Client: The target is a DUF4258 domain-containing protein from Pseudomonadota, possibly just one domain of it: MDYRLTPHAAARIAERAIPADWLDATLQEPGQLVELANPRCEYRRVFVRGGRRLLLRVVCEGDLVITALLTSKLAKYGVPES

The starting antibody Fv is: VH: QVQLVQSGAEVKKPGESVKVSCKASGYTFIDYAIHWVRQAPGQGLEWMGWIDPEIDETQYNEKFKGRVTITADKSTSTAYMELSSLRSEDTAVYYCARGEDGLDYWGQGTTVTVSS VL: DIQMTQSPSSLSASVGDRVTITCKASQNINDDLAWYQQKPGKAPKLLISSVNKLHSGVPSRFSGSGSGTDFTLTISSLQPEDFATYFCQQDYKNPYTFGQGTKVEIK

Predicted complex (target, then binder):
């Protein structure tokens, strides 16, 4: 999907060192898509960096990326540990 | 220096509600979750829930299902916890705490006493 | 709910003693375990997160170890200011439960 970043989202992506290809993959082929309070959705996908599983969480309103978060706490978000 | 300052002590009757505030300073408020933890007199610690103020995401301990509401006001860097339908067993010190990996900074605690 | 069981519930020790407190989870929590110190009338204070990550400003006599379900807090040489109650907490799965506490008292 084509998408746009808010200034806040762009800052978080840079600050959290989120690769552009991870963001693209999460929005095009998410492992999970979660509906939040309308009109928000959250796209989730697991990646591996340095032998560690990480969950990328991308919060959107339509094609507008509001923020992106990166966490190693996969169980908190209903992702199997293995 | 990171600081969490809570509202003052409350005395309530059964069936009433209480709303405790937690004002954060010394860091960027939306960068960290705020948790709420309570401690009844002479007892251990009980996790109540948390909020991520960046996206207003919350989780609650199901034990308090329907009675606890956690909110945040980004403009004042303040988190709130409201507990409704109070019972005598809700008498406790209520703490807010910041953290992503462990609860690294805690408020001073707010004593809520529920008595008839 | 994941039950966190601490042992012992209380202990008496002298300044200079090595103290070991254990925390057992009712199921695997990976490394999602923290240790806190609490003195009477005060908020808890973070000592260790992620099993063995010493929090800034915490003396090096505190250490943590373990994985999965069995975890240990060790105080290598007990000091007068270490007489307190200690709690473990898991943050693996909601509700993020605490252990019942271990009171460390002067002998």

Where is the site?

Consultant: It spans target His8, Arg12, Arg16, Ala75, Lys76 and Tyr77 in helices, Arg40, Arg57, Val59, Thr67 and Leu69 in strands, and Lys73 and Glu81 in loops. Numbering is sequential along each chain, with binder residues marked VH or VL. All structures and outcomes here are computed, not measured. Each trial is compared with the parent, the best design so far, initially an Fv with no reliable placement on the target.

Client: Is VH p.Glu57Asp a better binder than the parent?

Consultant: No, it is predicted to be poorer. This shortens a CDR-H2 side chain while keeping its charge. Neither version docks convincingly, so contacts cannot explain the loss.

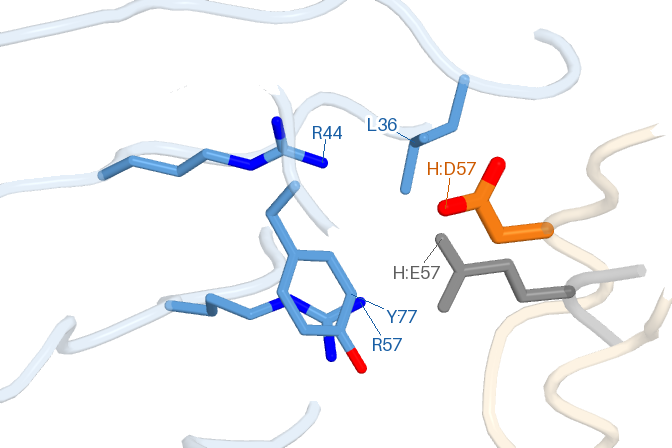
VH p.Glu57Asp near target Leu36, Arg44, Arg57 and Tyr77, with the old side chain gray, the new one orange and target residues blue. Dashes in these pictures mark polar contacts in a single prediction; the discussion ignores those that don't recur across predictions.

Client: Does VL p.Asp91Ala raise, lower or preserve binding?

Consultant: It lowers predicted binding. CDR-L3 loses a carboxylate, which might matter against so basic a site, but both placements are too uncertain to tell.

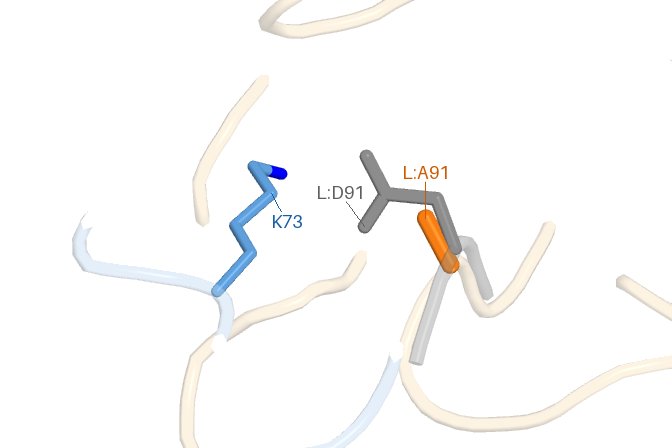
VL p.Asp91Ala with target Lys73.

Client: Would VH p.Ala33Glu / VL p.His55Gln strengthen the grip?

Consultant: Yes, the modelled grip is far stronger, and this becomes the parent. The Fv now has a defined pose, with VH Glu33 in CDR-H1 forming a salt bridge to target Lys76. VL Gln55 in CDR-L2 makes no lasting contact. The charge pair is a plausible anchor, although neither substitution is tested alone.

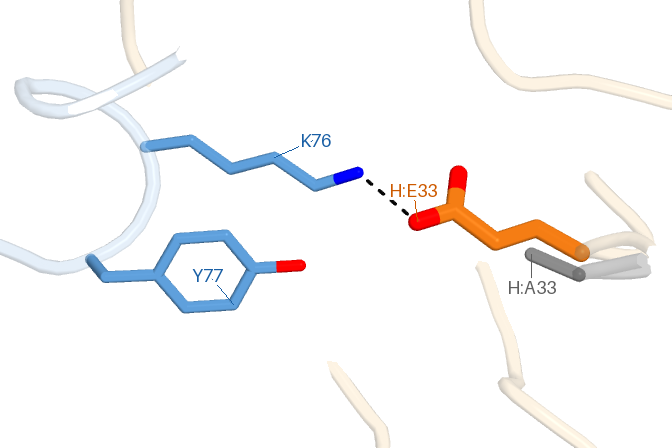
VH p.Ala33Glu with target Lys76 and Tyr77.

Client: Does VH p.Ile30Arg/p.Glu54Thr / VL p.Asp32Phe/p.Tyr96Phe make a better binder?

Consultant: No, a far poorer one is predicted, with no dependable pose. In the parent, VH Glu54 in CDR-H2 pairs with target Arg12 and Arg16 and hydrogen-bonds to His8 and Thr67, while VL Asp32 in CDR-L1 pairs with target Lys73. VH Ile30 only grazes target His8 and Arg12, as VL Tyr96 does target Lys76. Removing acids while adding arginine probably suits this positive surface badly.

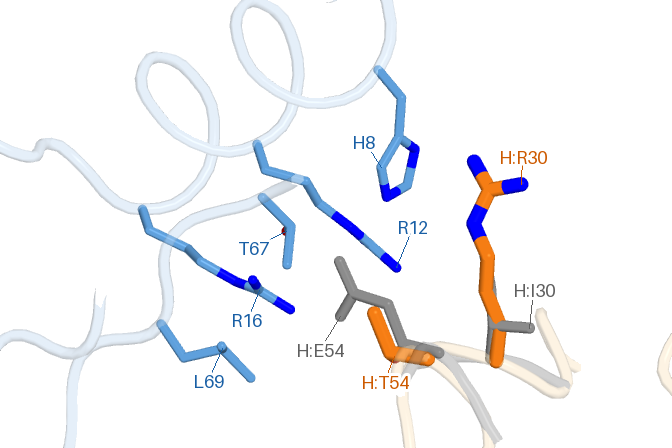
VH p.Glu54Thr/p.Ile30Arg overlaid on the parent's pose, with target His8, Arg12, Arg16, Thr67 and Leu69.

Client: What does VH p.Ile30Leu/p.Ile55Leu / VL p.Asp91Ser/p.Tyr92Ser do to binding?

Consultant: It sharply lowers predicted binding, and the placement becomes uncertain. The parent rests VH Ile55 against target Val59, pairs VL Asp91 with target Lys73, and lays VL Tyr92 against target Ala75 and Glu81. The serines give up both charge and ring, while the leucines change shape more subtly. Any of these could contribute.

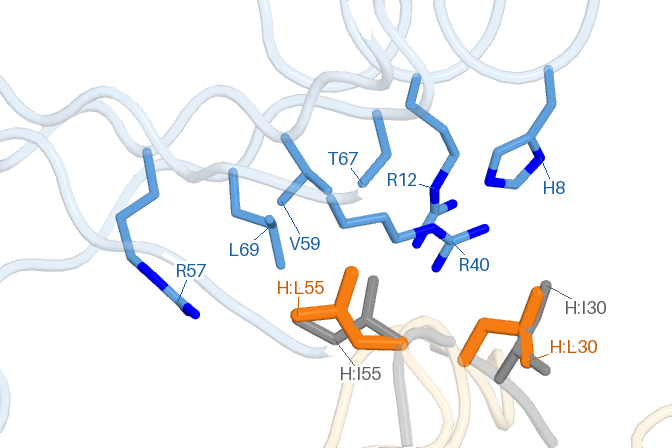
VH p.Ile55Leu/p.Ile30Leu with target His8, Arg12, Val59 and Leu69 among the nearby residues.

Client: Would VH p.Ile30Thr/p.Glu33Val / VL p.Leu33Val/p.Lys93Asp tighten the hold?

Consultant: No, the computed hold is much weaker, with no settled pose. Valine cannot reproduce the salt bridge from VH Glu33 to target Lys76. That is my main suspect, since VH Ile30 is peripheral and VL Leu33 and Lys93 have no persistent target contact in the parent, though indirect effects remain possible.

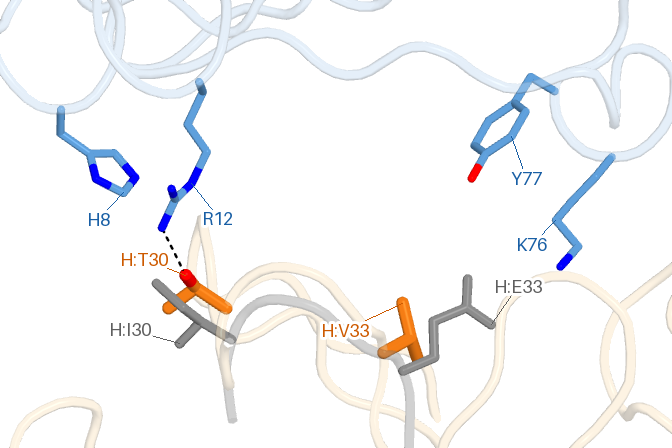
VH p.Ile30Thr/p.Glu33Val with target His8, Arg12, Lys76 and Tyr77.

Client: Is VH p.Asp52Ser/p.Glu54Tyr better than the parent?

Consultant: No, it is predicted to be much poorer and docks unreliably. VH Asp52 only brushes target Leu69, so the likelier cost is VH Glu54. Tyrosine can hydrogen-bond, but offers no negative charge to target Arg12 and Arg16.

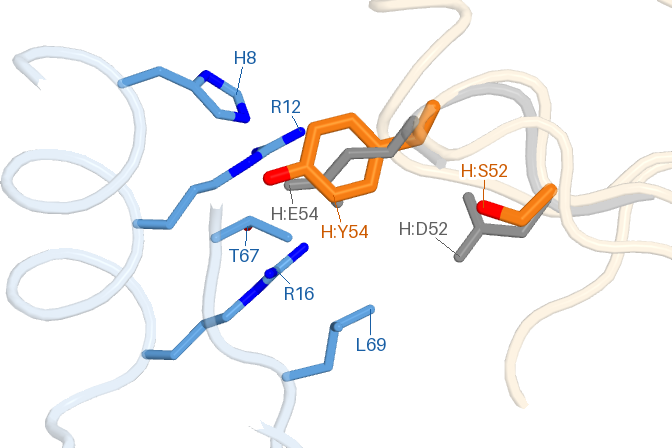
VH p.Glu54Tyr/p.Asp52Ser overlaid on the parent's pose, with target His8, Arg12, Arg16, Thr67 and Leu69.

Client: Does binding rise, fall or hold with VH p.Ile30Arg / VL p.Tyr92Val?

Consultant: Predicted binding falls steeply, and no clear pose remains. Arginine brings positive charge to a CDR-H1 position near target His8 and Arg12, while valine removes the CDR-L3 ring lying against target Ala75 and Glu81. Repulsion, lost packing or both could be responsible.

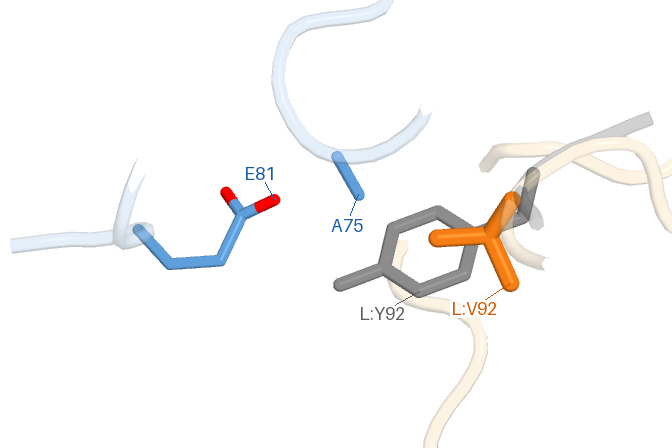
VL p.Tyr92Val with target Ala75 and Glu81.

Client: Would VH p.Asp52Phe give a firmer grip?

Consultant: Yes, the predicted grip is firmer, making this the new parent. Where aspartate hardly reaches target Leu69, phenylalanine sits against it. Even within a basic site, this nonpolar spot on a strand seems to suit a hydrophobic ring better than an acid.

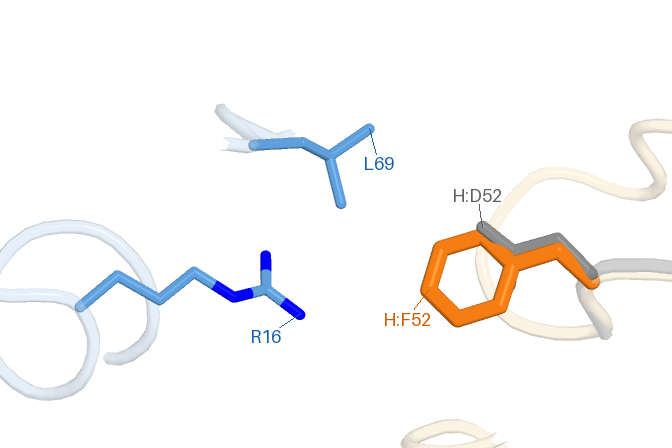
VH p.Asp52Phe with target Arg16 and Leu69.

Client: Is VH p.Phe52Gly a better binder?

Consultant: No, a poorer one in the prediction. Glycine has no side chain to meet target Leu69, and that contact disappears. This suggests the ring contributes packing, beyond simply displacing a charge.

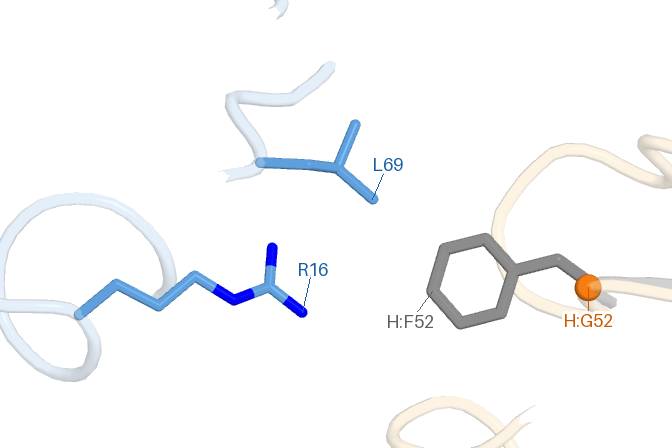
VH p.Phe52Gly with target Arg16 and Leu69.

Client: Does VL p.Asp31Gly/p.Lys53Ile raise, lower or preserve binding?

Consultant: It roughly preserves predicted binding, so the parent stays. These CDR-L1 and CDR-L2 positions have no consistent target contact before or after. A salt bridge appears between VH Asp101 and target Lys73, without a clear overall benefit.

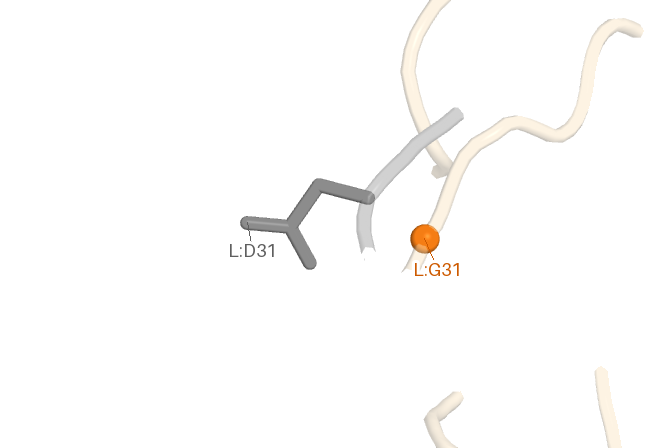
VL p.Asp31Gly, with no target residue close enough to draw.

Client: Would VH p.Ile30Pro/p.Glu57Arg strengthen the grip?

Consultant: No, it greatly weakens the modelled grip and leaves the pose unresolved. VH Glu57 pairs with target Arg57, despite lying near the like-charged target Glu42. Arginine would turn that attraction into repulsion, and proline may separately distort CDR-H1.

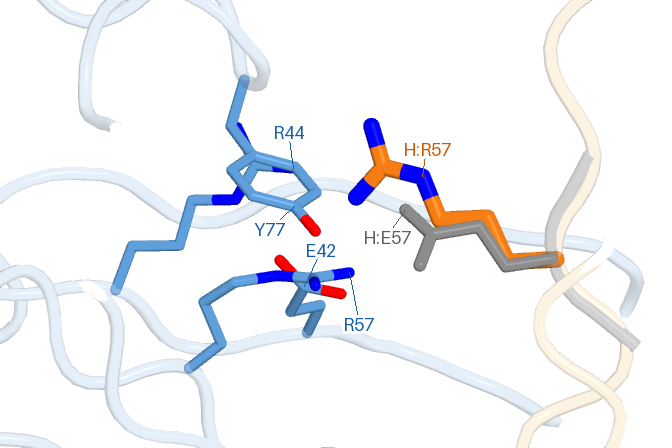
VH p.Glu57Arg overlaid on the parent's pose, with target Glu42, Arg44, Arg57 and Tyr77.

Client: Is VH p.Ile30Phe/p.Phe52Tyr/p.Ile55Ala/p.Glu57Val an improvement?

Consultant: No, it is predicted to bind far more poorly, in a shifted pose. VH Phe30 now skims target Arg40, and VH Tyr52 leaves target Leu69 for glancing contacts with Glu42, Arg57 and Val59. VH Ala55 meets target Leu36, and VH Val57 has no salt bridge to offer. The unchanged VH Glu54 loses target His8 and Arg12. New hydrogen bonds, from VH Asp31 to target His8 and Thr67 and from VH Glu33 to target Tyr77, apparently cannot compensate.

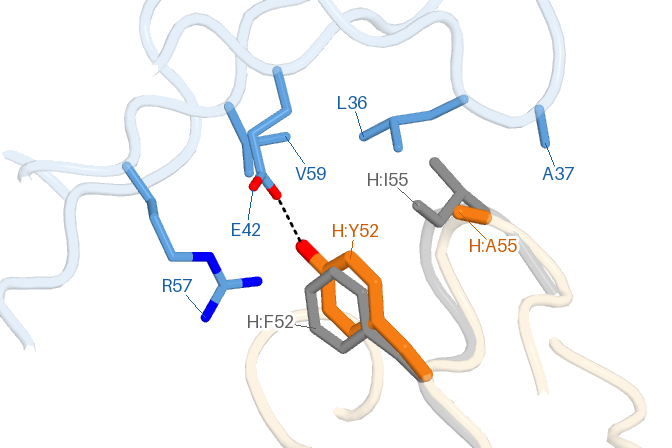
VH p.Ile55Ala/p.Phe52Tyr, with the parent overlaid on the new pose, near target Leu36, Ala37, Glu42, Arg57 and Val59.

Client: How does binding respond to VH p.Glu100Asn/p.Gly102Ala / VL p.Lys53Ile/p.Tyr96Trp?

Consultant: Predicted binding rises, and this becomes the parent. In CDR-H3, VH Asn100 trades a salt bridge with target Lys76 for a backbone hydrogen bond. In CDR-L3, the larger VL Trp96 lies against that lysine, which tyrosine only grazes. VH Ala102 and VL Ile53 make no stable contact. Target Lys73 gains a salt bridge from VH Asp101, packing from VL Asp32 and a backbone hydrogen bond from VL Asp91. A closer fit around both lysines may explain the gain, but no single substitution can be credited.

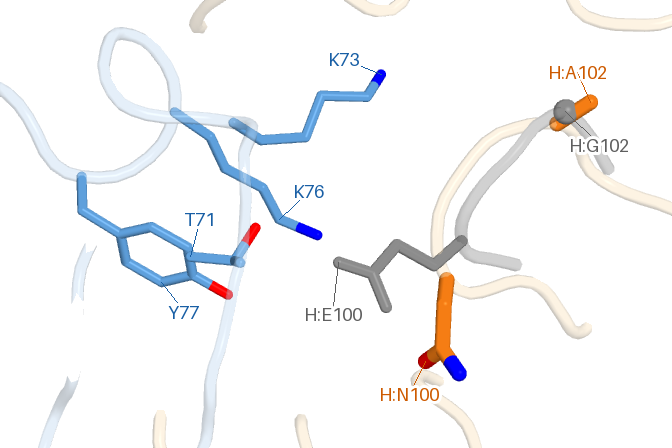
VH p.Glu100Asn/p.Gly102Ala with target Thr71, Lys73, Lys76 and Tyr77.

Client: Would VH p.Leu103Phe / VL p.Ile29Asp/p.Asp32Glu/p.Lys93Tyr strengthen the hold?

Consultant: No, the expected hold is much weaker. VL Glu32 keeps the salt bridge to target Lys73 but loses aspartate's packing. VL Tyr93 meets target Ala75 as lysine does, and VL Tyr92 even gains packing on target Lys73 and a hydrogen bond to Glu81. These contacts do not explain so large a drop. VH position 103 and VL position 29 stay off the target, so disturbed loop support is one possibility.

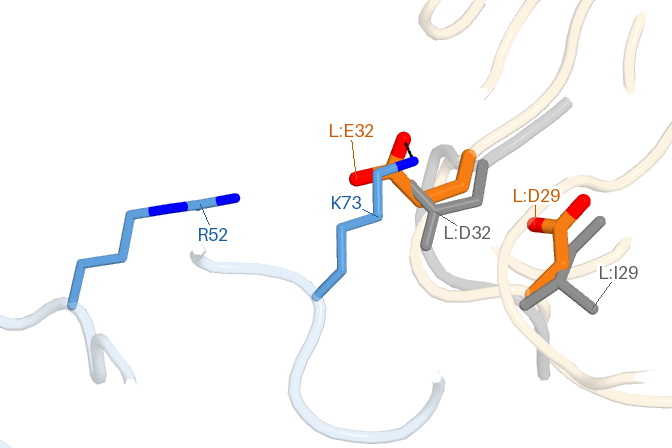
VL p.Asp32Glu/p.Ile29Asp with target Arg52 and Lys73.

Client: Which design is best overall?

Consultant: The one carrying VH p.Ala33Glu/p.Asp52Phe/p.Glu100Asn/p.Gly102Ala / VL p.Lys53Ile/p.His55Gln/p.Tyr96Trp. It has a confidently modelled interface and is predicted to bind far better than the start.

Its sequence is: VH: QVQLVQSGAEVKKPGESVKVSCKASGYTFIDYEIHWVRQAPGQGLEWMGWIFPEIDETQYNEKFKGRVTITADKSTSTAYMELSSLRSEDTAVYYCARGNDALDYWGQGTTVTVSS VL: DIQMTQSPSSLSASVGDRVTITCKASQNINDDLAWYQQKPGKAPKLLISSVNILQSGVPSRFSGSGSGTDFTLTISSLQPEDFATYFCQQDYKNPWTFGQGTKVEIK

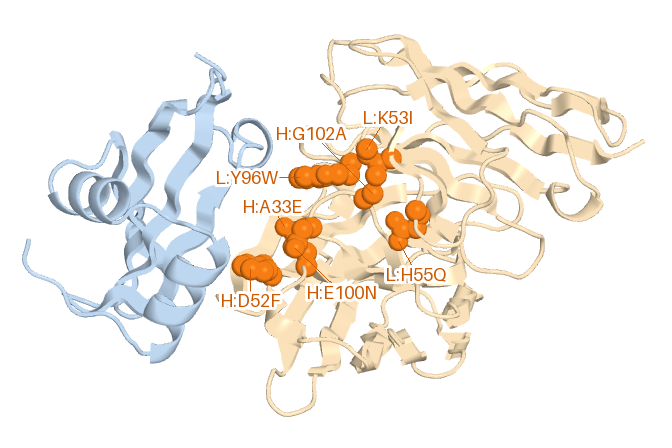
The final complex, with the target pale blue, the binder pale orange and side chains that differ from the start as orange spheres.

Client: What does this target want from a binder?

Consultant: The predictions favor acids facing its basic residues: VH Glu33 at target Lys76, VH Glu54 at target Arg12 and Arg16, VH Asp31 at target Arg12, and VH Glu57 at target Arg57. VH Asp101, VL Asp32 and VL Asp91 gather around target Lys73.

They also favor nonpolar packing between the charges, most clearly VH Phe52 on target Leu69. VH Ile55 covers target Val59, VL Tyr92 and Lys93 meet target Ala75, and VH Trp50 and VL Trp96 lie against target Lys76, where neutral VH Asn100 and Gln59 add hydrogen bonds.

They disfavor removing or reversing the acids at VH positions 33, 54 and 57 and VL positions 32 and 91, and shrinking the rings at VH position 52 and VL position 92. Every variant replacing VH Ile30 also fares badly. Most of these warnings come from combined substitutions, so the part each position plays remains an inference.